The target is coproheme decarboxylase: MSDQAQRPEQAASTTPSEYRPTHASPVMGERERENDTFYYTLWTVFRRGDSGEDRSEGAEAFDTLVEELKAQGVTLRGAYDVSAMREDADVMVWLHGPTFEGLQAAVRQIRRTYLFDGAEIAWSSFGVHREAEFAKDHSPAFARGAEPLEWLTVYPFVRSHDWYILDPKERGKMLRDHGILGRDFPNVLANTVAAFALGDYEWMIALEAPDVIDLVDMMRHLRYTEARNHVREETPFYTGKRITTAQIAEVLR

The starting design is a 64-residue minibinder: SDEDDDEREDILQEFLKYLQEAVDDYKEHGDIDMFEMGATFMMLLFEDQGFSKEGEEFLKKELS

Predicted structure:
Amino acid sequence: MSDQAQRPEQAASTTPSEYRPTHASPVMGERERENDTFYYTLWTVFRRGDSGEDRSEGAEAFDTLVEELKAQGVTLRGAYDVSAMREDADVMVWLHGPTFEGLQAAVRQIRRTYLFDGAEIAWSSFGVHREAEFAKDHSPAFARGAEPLEWLTVYPFVRSHDWYILDPKERGKMLRDHGILGRDFPNVLANTVAAFALGDYEWMIALEAPDVIDLVDMMRHLRYTEARNHVREETPFYTGKRITTAQIAEVLR
Amino acid sequence: SDEDDDEREDILQEFLKYLQEAVDDYKEHGDIDMFEMGATFMMLLFEDQGFSKEGEEFLKKELS
């Protein structure tokens, strides 16, 4: 009698695996795409170059580009001073629009401006929101057209390896409890988007608030939930204040 | 099988219970971003379990 249950899968086996997940397949019941609207978003973090050059003369041309992008359906929601919070970051740019390739092209156009000359991309991440018909009441702030707030934090997260095969009722309870904790922060605009296959992350989160302390307090508050046990990656964070085009020149200097 | 159907119905009712709680909180407080945060992951759980239609119909009825 051979004890095959204790060997690695390299050993020959004449029986099906004894281990079977207790849950249904994690991917079921896809909705029909024709009834959905898709909102694409891109956060791009730039690191300043070494020259120290005052490029404020490029501000008008940059504003003209922003209007041209808007005419093409690409919105610049904001630029943010994320400097000094991480050594490799200075300005974050938030774009959204109807296609990924339109956002890719917009970033290339931004990189070609005098204002951004010499700046390097330090980090970027795409996301997508799939909005069901008549679902505007539970869409991300940027997809609802909410006015941008003064402070933004952007971060990814990746669930634990077993999250998607946990008992669905346990996941539901953890997410319900997470939502309850979020109730204490009515001034925060939330933007949760899928990032699967768009990089190394599963989800991108962008939180907007009138005061950076609201973001600090919210992130501390959300640590007190069992759902936190099911996050295996939640870095990097990019946090910053929304700035004007003239201020971009100062931050990148 | 009948056991699979019963289990799926139990899961659906649990999800609907939690979604109702989120809807009730939204109606009382009017905070769309709090609702979006709580509801987004619940709707993904509905989708993952093949209940997207049921979840969307529930929200349409409750928020109409």

The binder has three helices. Helix 1 lies along a helical stretch of the target rich in positive charge, including K169, R176 and R183. Helix 2 reaches the target's hydrophobic F157, L175 and W203 and its loop around H138, while helix 3 meets target R31. All structures and outcomes here are computed predictions, untested by experiment. Each design is compared with the reference, the best design so far, and every change is to a binder residue.

The first design carries D31N, at a loop aspartate that grazes target F185 and P186. Predicted binding is unchanged. The asparagine hydrogen bonds to the backbone of target P186, apparently to little benefit.

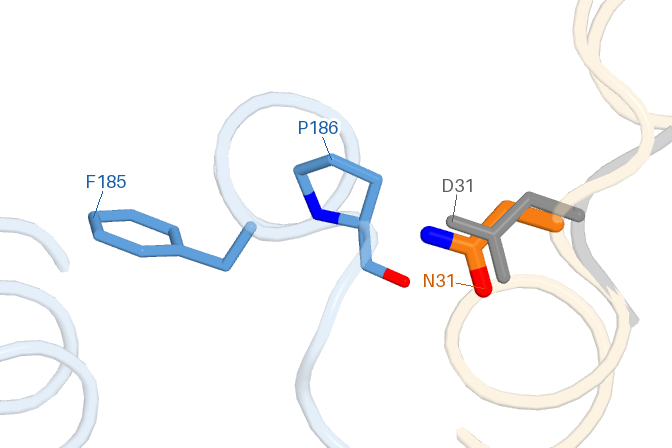
D31N beside target F185 and P186, with the old side chain gray, the new one orange and target residues blue. Dashes in these pictures mark polar contacts in a single prediction; a bond that most other predictions lack is treated as absent in the text.

A22L enlarges a helix 1 alanine that has no consistent target contact. Predicted affinity increases, and this becomes the reference. The leucine rests against target R176 and G179, probably filling space left open beside the glycine. Binder E21 and H29 also gain packing, though helix 3 loses some.

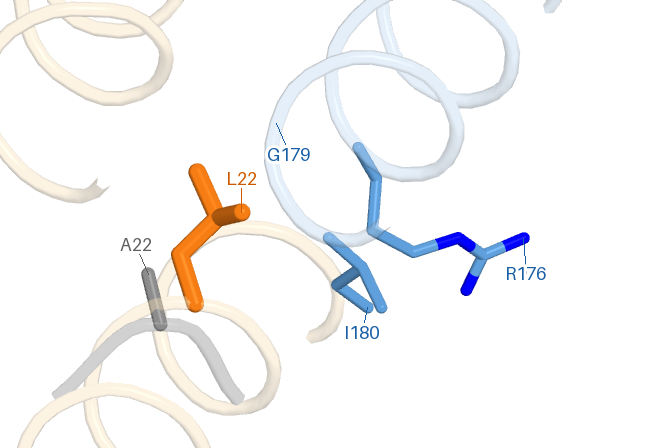
A22L with target R176, G179 and I180.

E56Q removes the charge from a helix 3 glutamate that forms a salt bridge with target R31. The design ranks far lower and cannot be placed reliably on the target. Since glutamine is nearly the same size, the charge itself seems to matter.

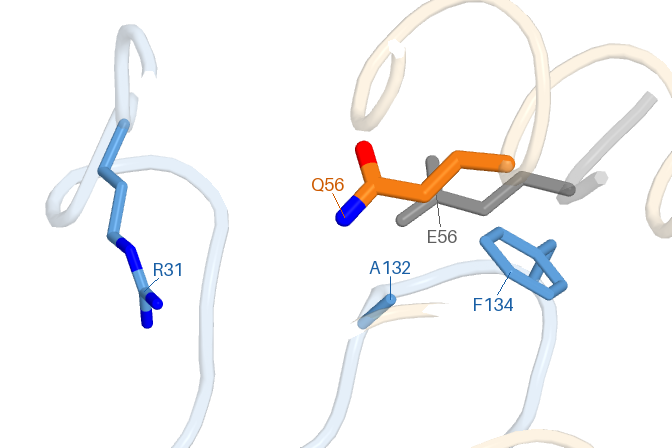
E56Q near target R31, A132 and F134.

E7F+E21R+E47Q replaces three glutamates: E7 and E21 in helix 1 pair with target R20 and R176, respectively, and E47 in helix 2 touches target M28. Predicted binding is much weaker, with no dependable pose. An arginine facing target R176 could be repelled, but no single change can be blamed.

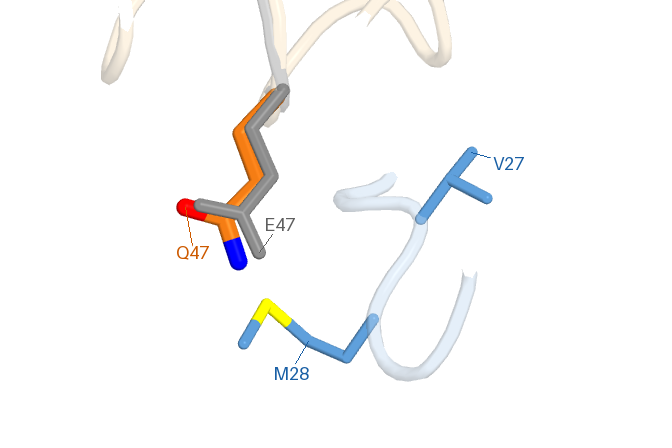
E47Q overlaid on the reference pose, with target V27 and M28.

L44E puts a charge on helix 2 where leucine lies against target W203. Predicted binding is improved, and the change joins A22L in the reference. The glutamate still touches W203 and adds a hydrogen bond to target Y164, suggesting that this spot suits a carbon stem with a polar tip. Binder E14 also gains a salt bridge to target K169.

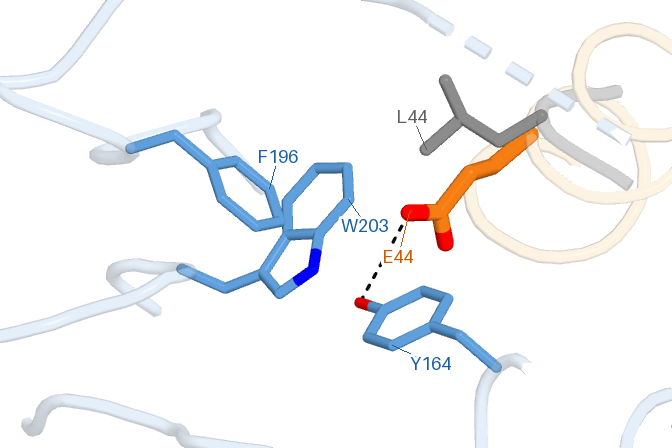
L44E among target Y164, F196 and W203.

D31N is tried on this reference, where the aspartate still brushes target F185 and P186. The design ranks about the same and is set aside. This time the asparagine makes only glancing contacts, and binder E14 loses its salt bridge.

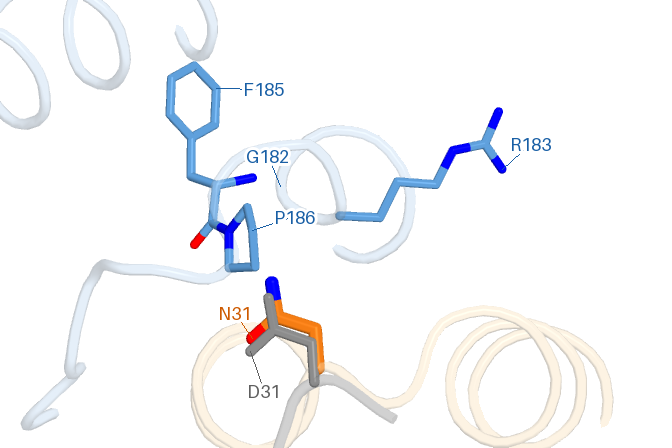
D31N with target G182, R183, F185 and P186.

L22I+A39E+T40I alters the leucine on target R176 and G179, plus two helix 2 residues: A39 on target H138, and T40 on target T192 and W203. Predicted affinity holds level, so the reference stays. The binder shifts, with I22 keeping only R176, E39 skimming the target loop and I40 retaining both partners. Gains and losses may cancel.

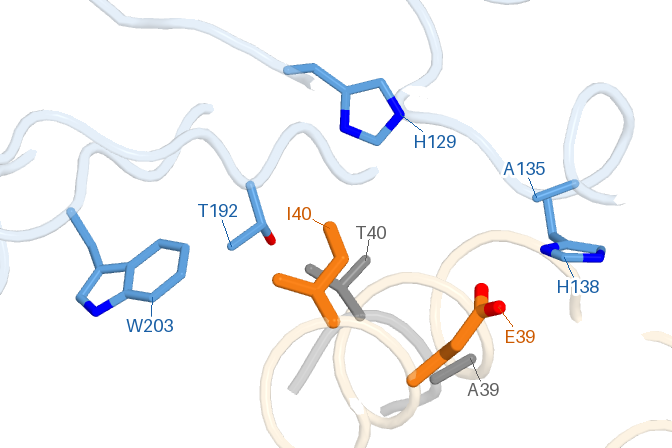
T40I and A39E with target A135, H138, T192 and W203.

M42W changes a helix 2 methionine nestled against target G172, L175 and R176. It is computed to be highly unfavorable, and the binder's placement becomes uncertain. A rigid double ring probably cannot fit where the flexible methionine does.

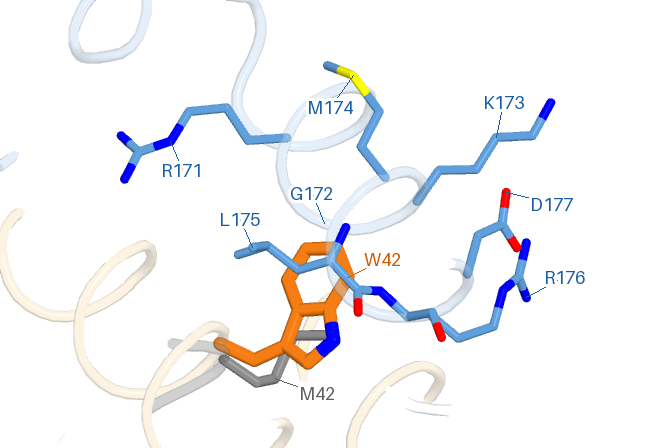
M42W overlaid on the reference pose, with target R171 through D177.

S64I makes the terminal serine, which has no lasting target contact, hydrophobic. Predicted binding is unchanged. The isoleucine finds no steady partner either, and is not kept.

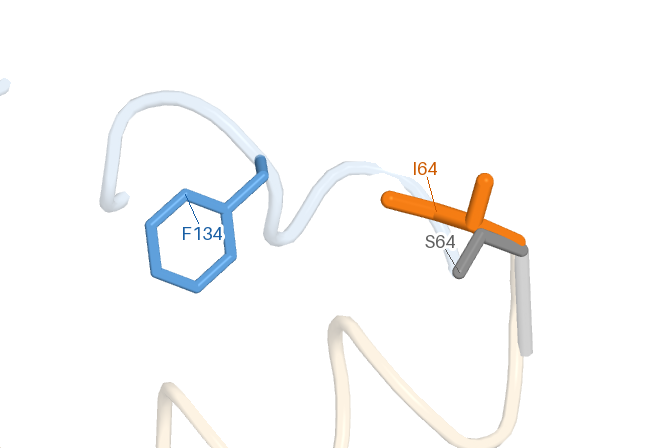
S64I and target F134.

F41S shrinks a helix 2 phenylalanine seated among target F157, L175, T192 and W203. Predicted affinity decreases sharply. Of those four, serine reaches only L175, and contacts elsewhere rearrange. Losing the ring likely leaves a hydrophobic pocket unfilled.

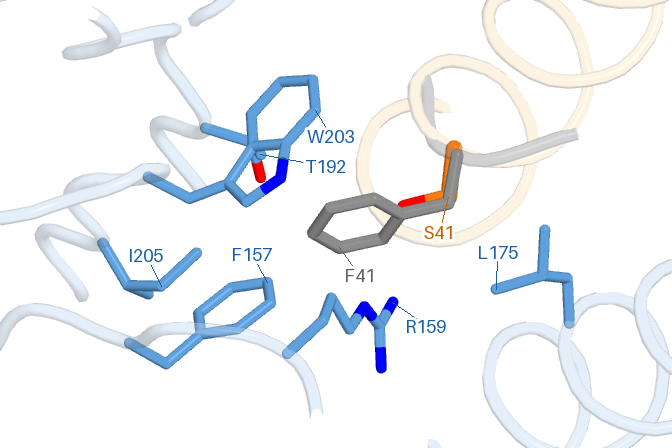
F41S facing target F157, L175, T192 and W203.

E36Q neutralizes a helix 2 glutamate that touches target H138, S139, P140 and A190 and hydrogen bonds to both the backbone and side chain of target T192. It ranks level with the reference, which stays. Glutamine keeps the loop contacts and the backbone bond, so the charge and the side-chain bond appear dispensable.

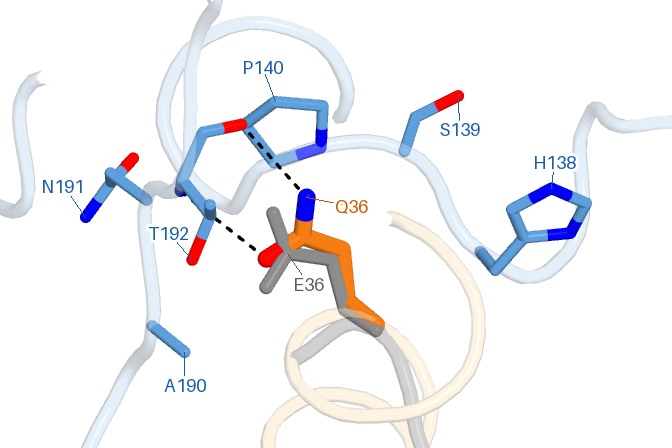
E36Q with target H138, S139, P140, A190 and T192.

S64W places a large aromatic group on the unengaged terminal position. Predicted affinity is about the same, and serine remains. The tryptophan lies against target F134 and hydrogen bonds to target D137, but contacts made by a mobile chain end may be worth little.

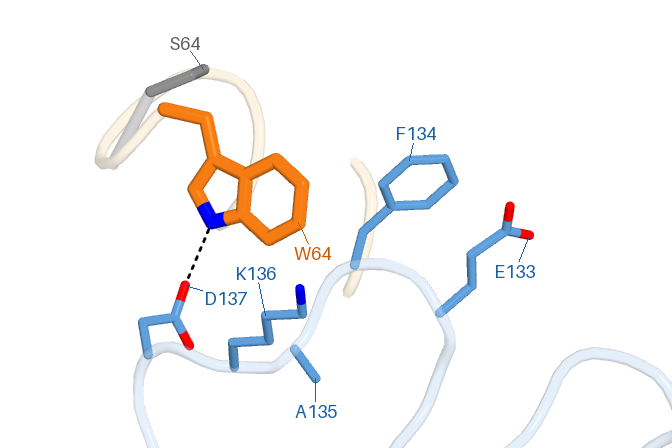
S64W beside target E133 through D137.

D31I offers a hydrophobic side chain where aspartate lightly touches target F185 and P186. The change is computed to be neutral and is left behind. Isoleucine settles against target R183 and P186, so this position seems to tolerate quite different chemistry.

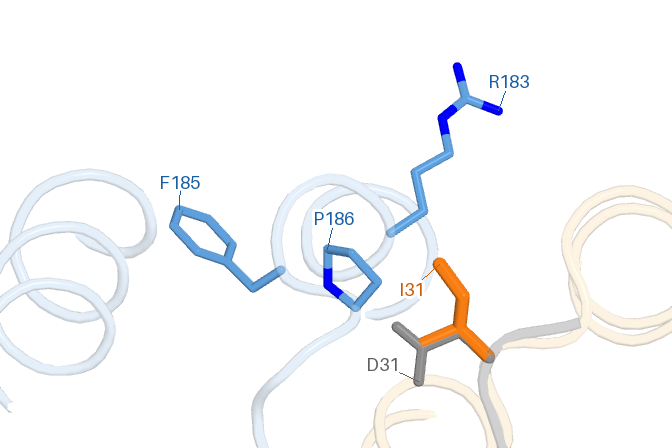
D31I with target R183, F185 and P186.

D33E+L45R+E47D changes three helix 2 residues. D33 pairs with target R144 and bonds to the backbone of target A190, L45 leans on target R171 and L175, and E47 now pairs with target R31. Predicted binding is greatly reduced, and no reliable pose emerges. Altering the acids' lengths may misalign their salt bridges, and the new arginine may repel R171, but these effects cannot be separated.

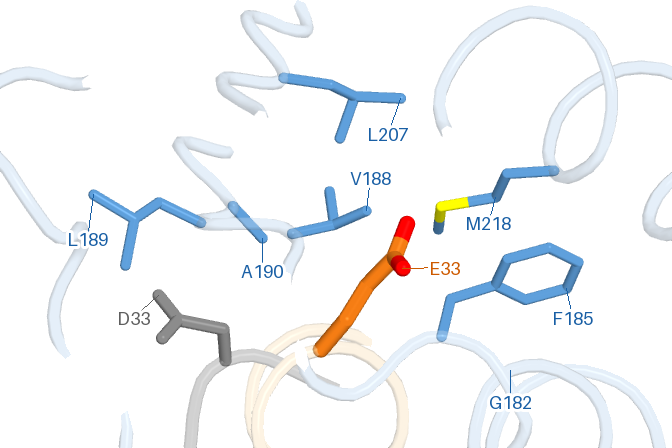
D33E overlaid on the reference pose, with target V188, L189 and A190.

E7K reverses a helix 1 charge that, in this reference, only grazes target Q10. Predicted binding is unchanged, and glutamate stays. The lysine makes no persistent contact, consistent with a position at the fringe of the interface.

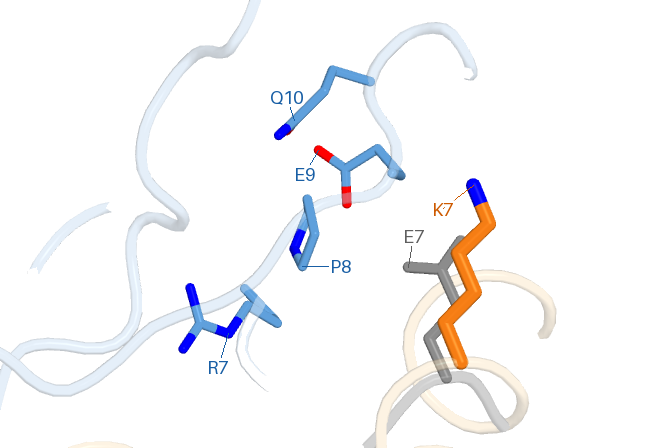
E7K near target R7, P8, E9 and Q10.

F15L+D31N+E36N combines changes to the helix 1 phenylalanine on target P168, the loop aspartate near target F185, and the glutamate bonded to target T192. The design ranks higher and becomes the reference. L15 makes only slight contact, N31 hydrogen bonds to the backbone of target F185, and N36 gives up T192 for the backbone of target H138 and S139. Binder E44 gains a salt bridge to target R171, while some helix 2 packing is lost. The shorter side chains may let the binder seat differently. D31N alone is neutral, so the gain probably involves the other changes or the combination.

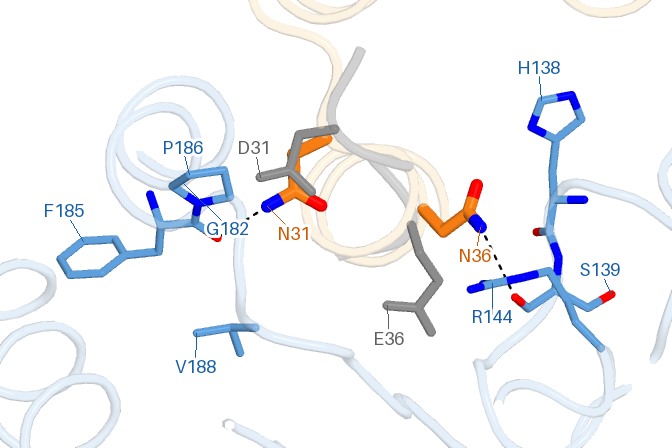
E36N and D31N with target H138, S139, F185 and P186.

The best design overall carries F15L+A22L+D31N+E36N+L44E and ranks far higher than the start, with a confidently predicted interface: SDEDDDEREDILQELLKYLQELVDDYKEHGNIDMFNMGATFMMELFEDQGFSKEGEEFLKKELS

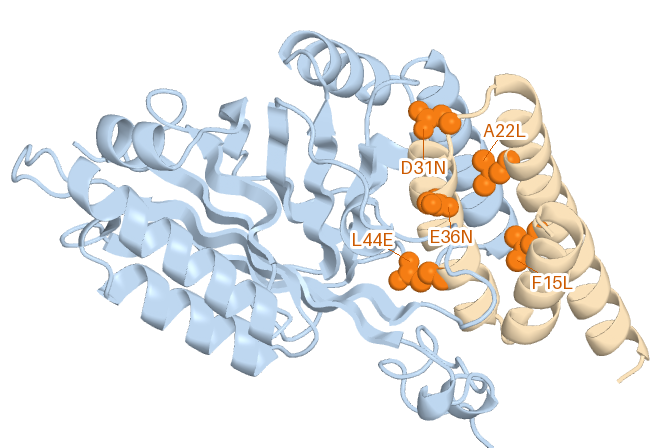
The whole final complex, with the target pale blue, the binder pale orange and side chains that differ from the start as orange spheres.

Against this target, the predictions favor a hydrophobic center bordered by acidic residues. On the binder, that means a large nonpolar side chain such as phenylalanine at 41, methionine rather than tryptophan at 42, and leucine rather than alanine at 22. Glutamate is favored at 44, where it reaches target Y164, W203 and R171, and at 56, opposite target R31. Binder E21, D33, L45 and E47 also look worth preserving, although the evidence comes only from combined changes. Asparagines at 31 and 36, bonding to the target backbone, are favored as a set with leucine at 15.

The predictions argue against emptying the pocket around binder position 41, crowding 42, or removing the charge at 56. Single changes at 7, 31 and 64 leave predicted binding about the same, even when they add contacts.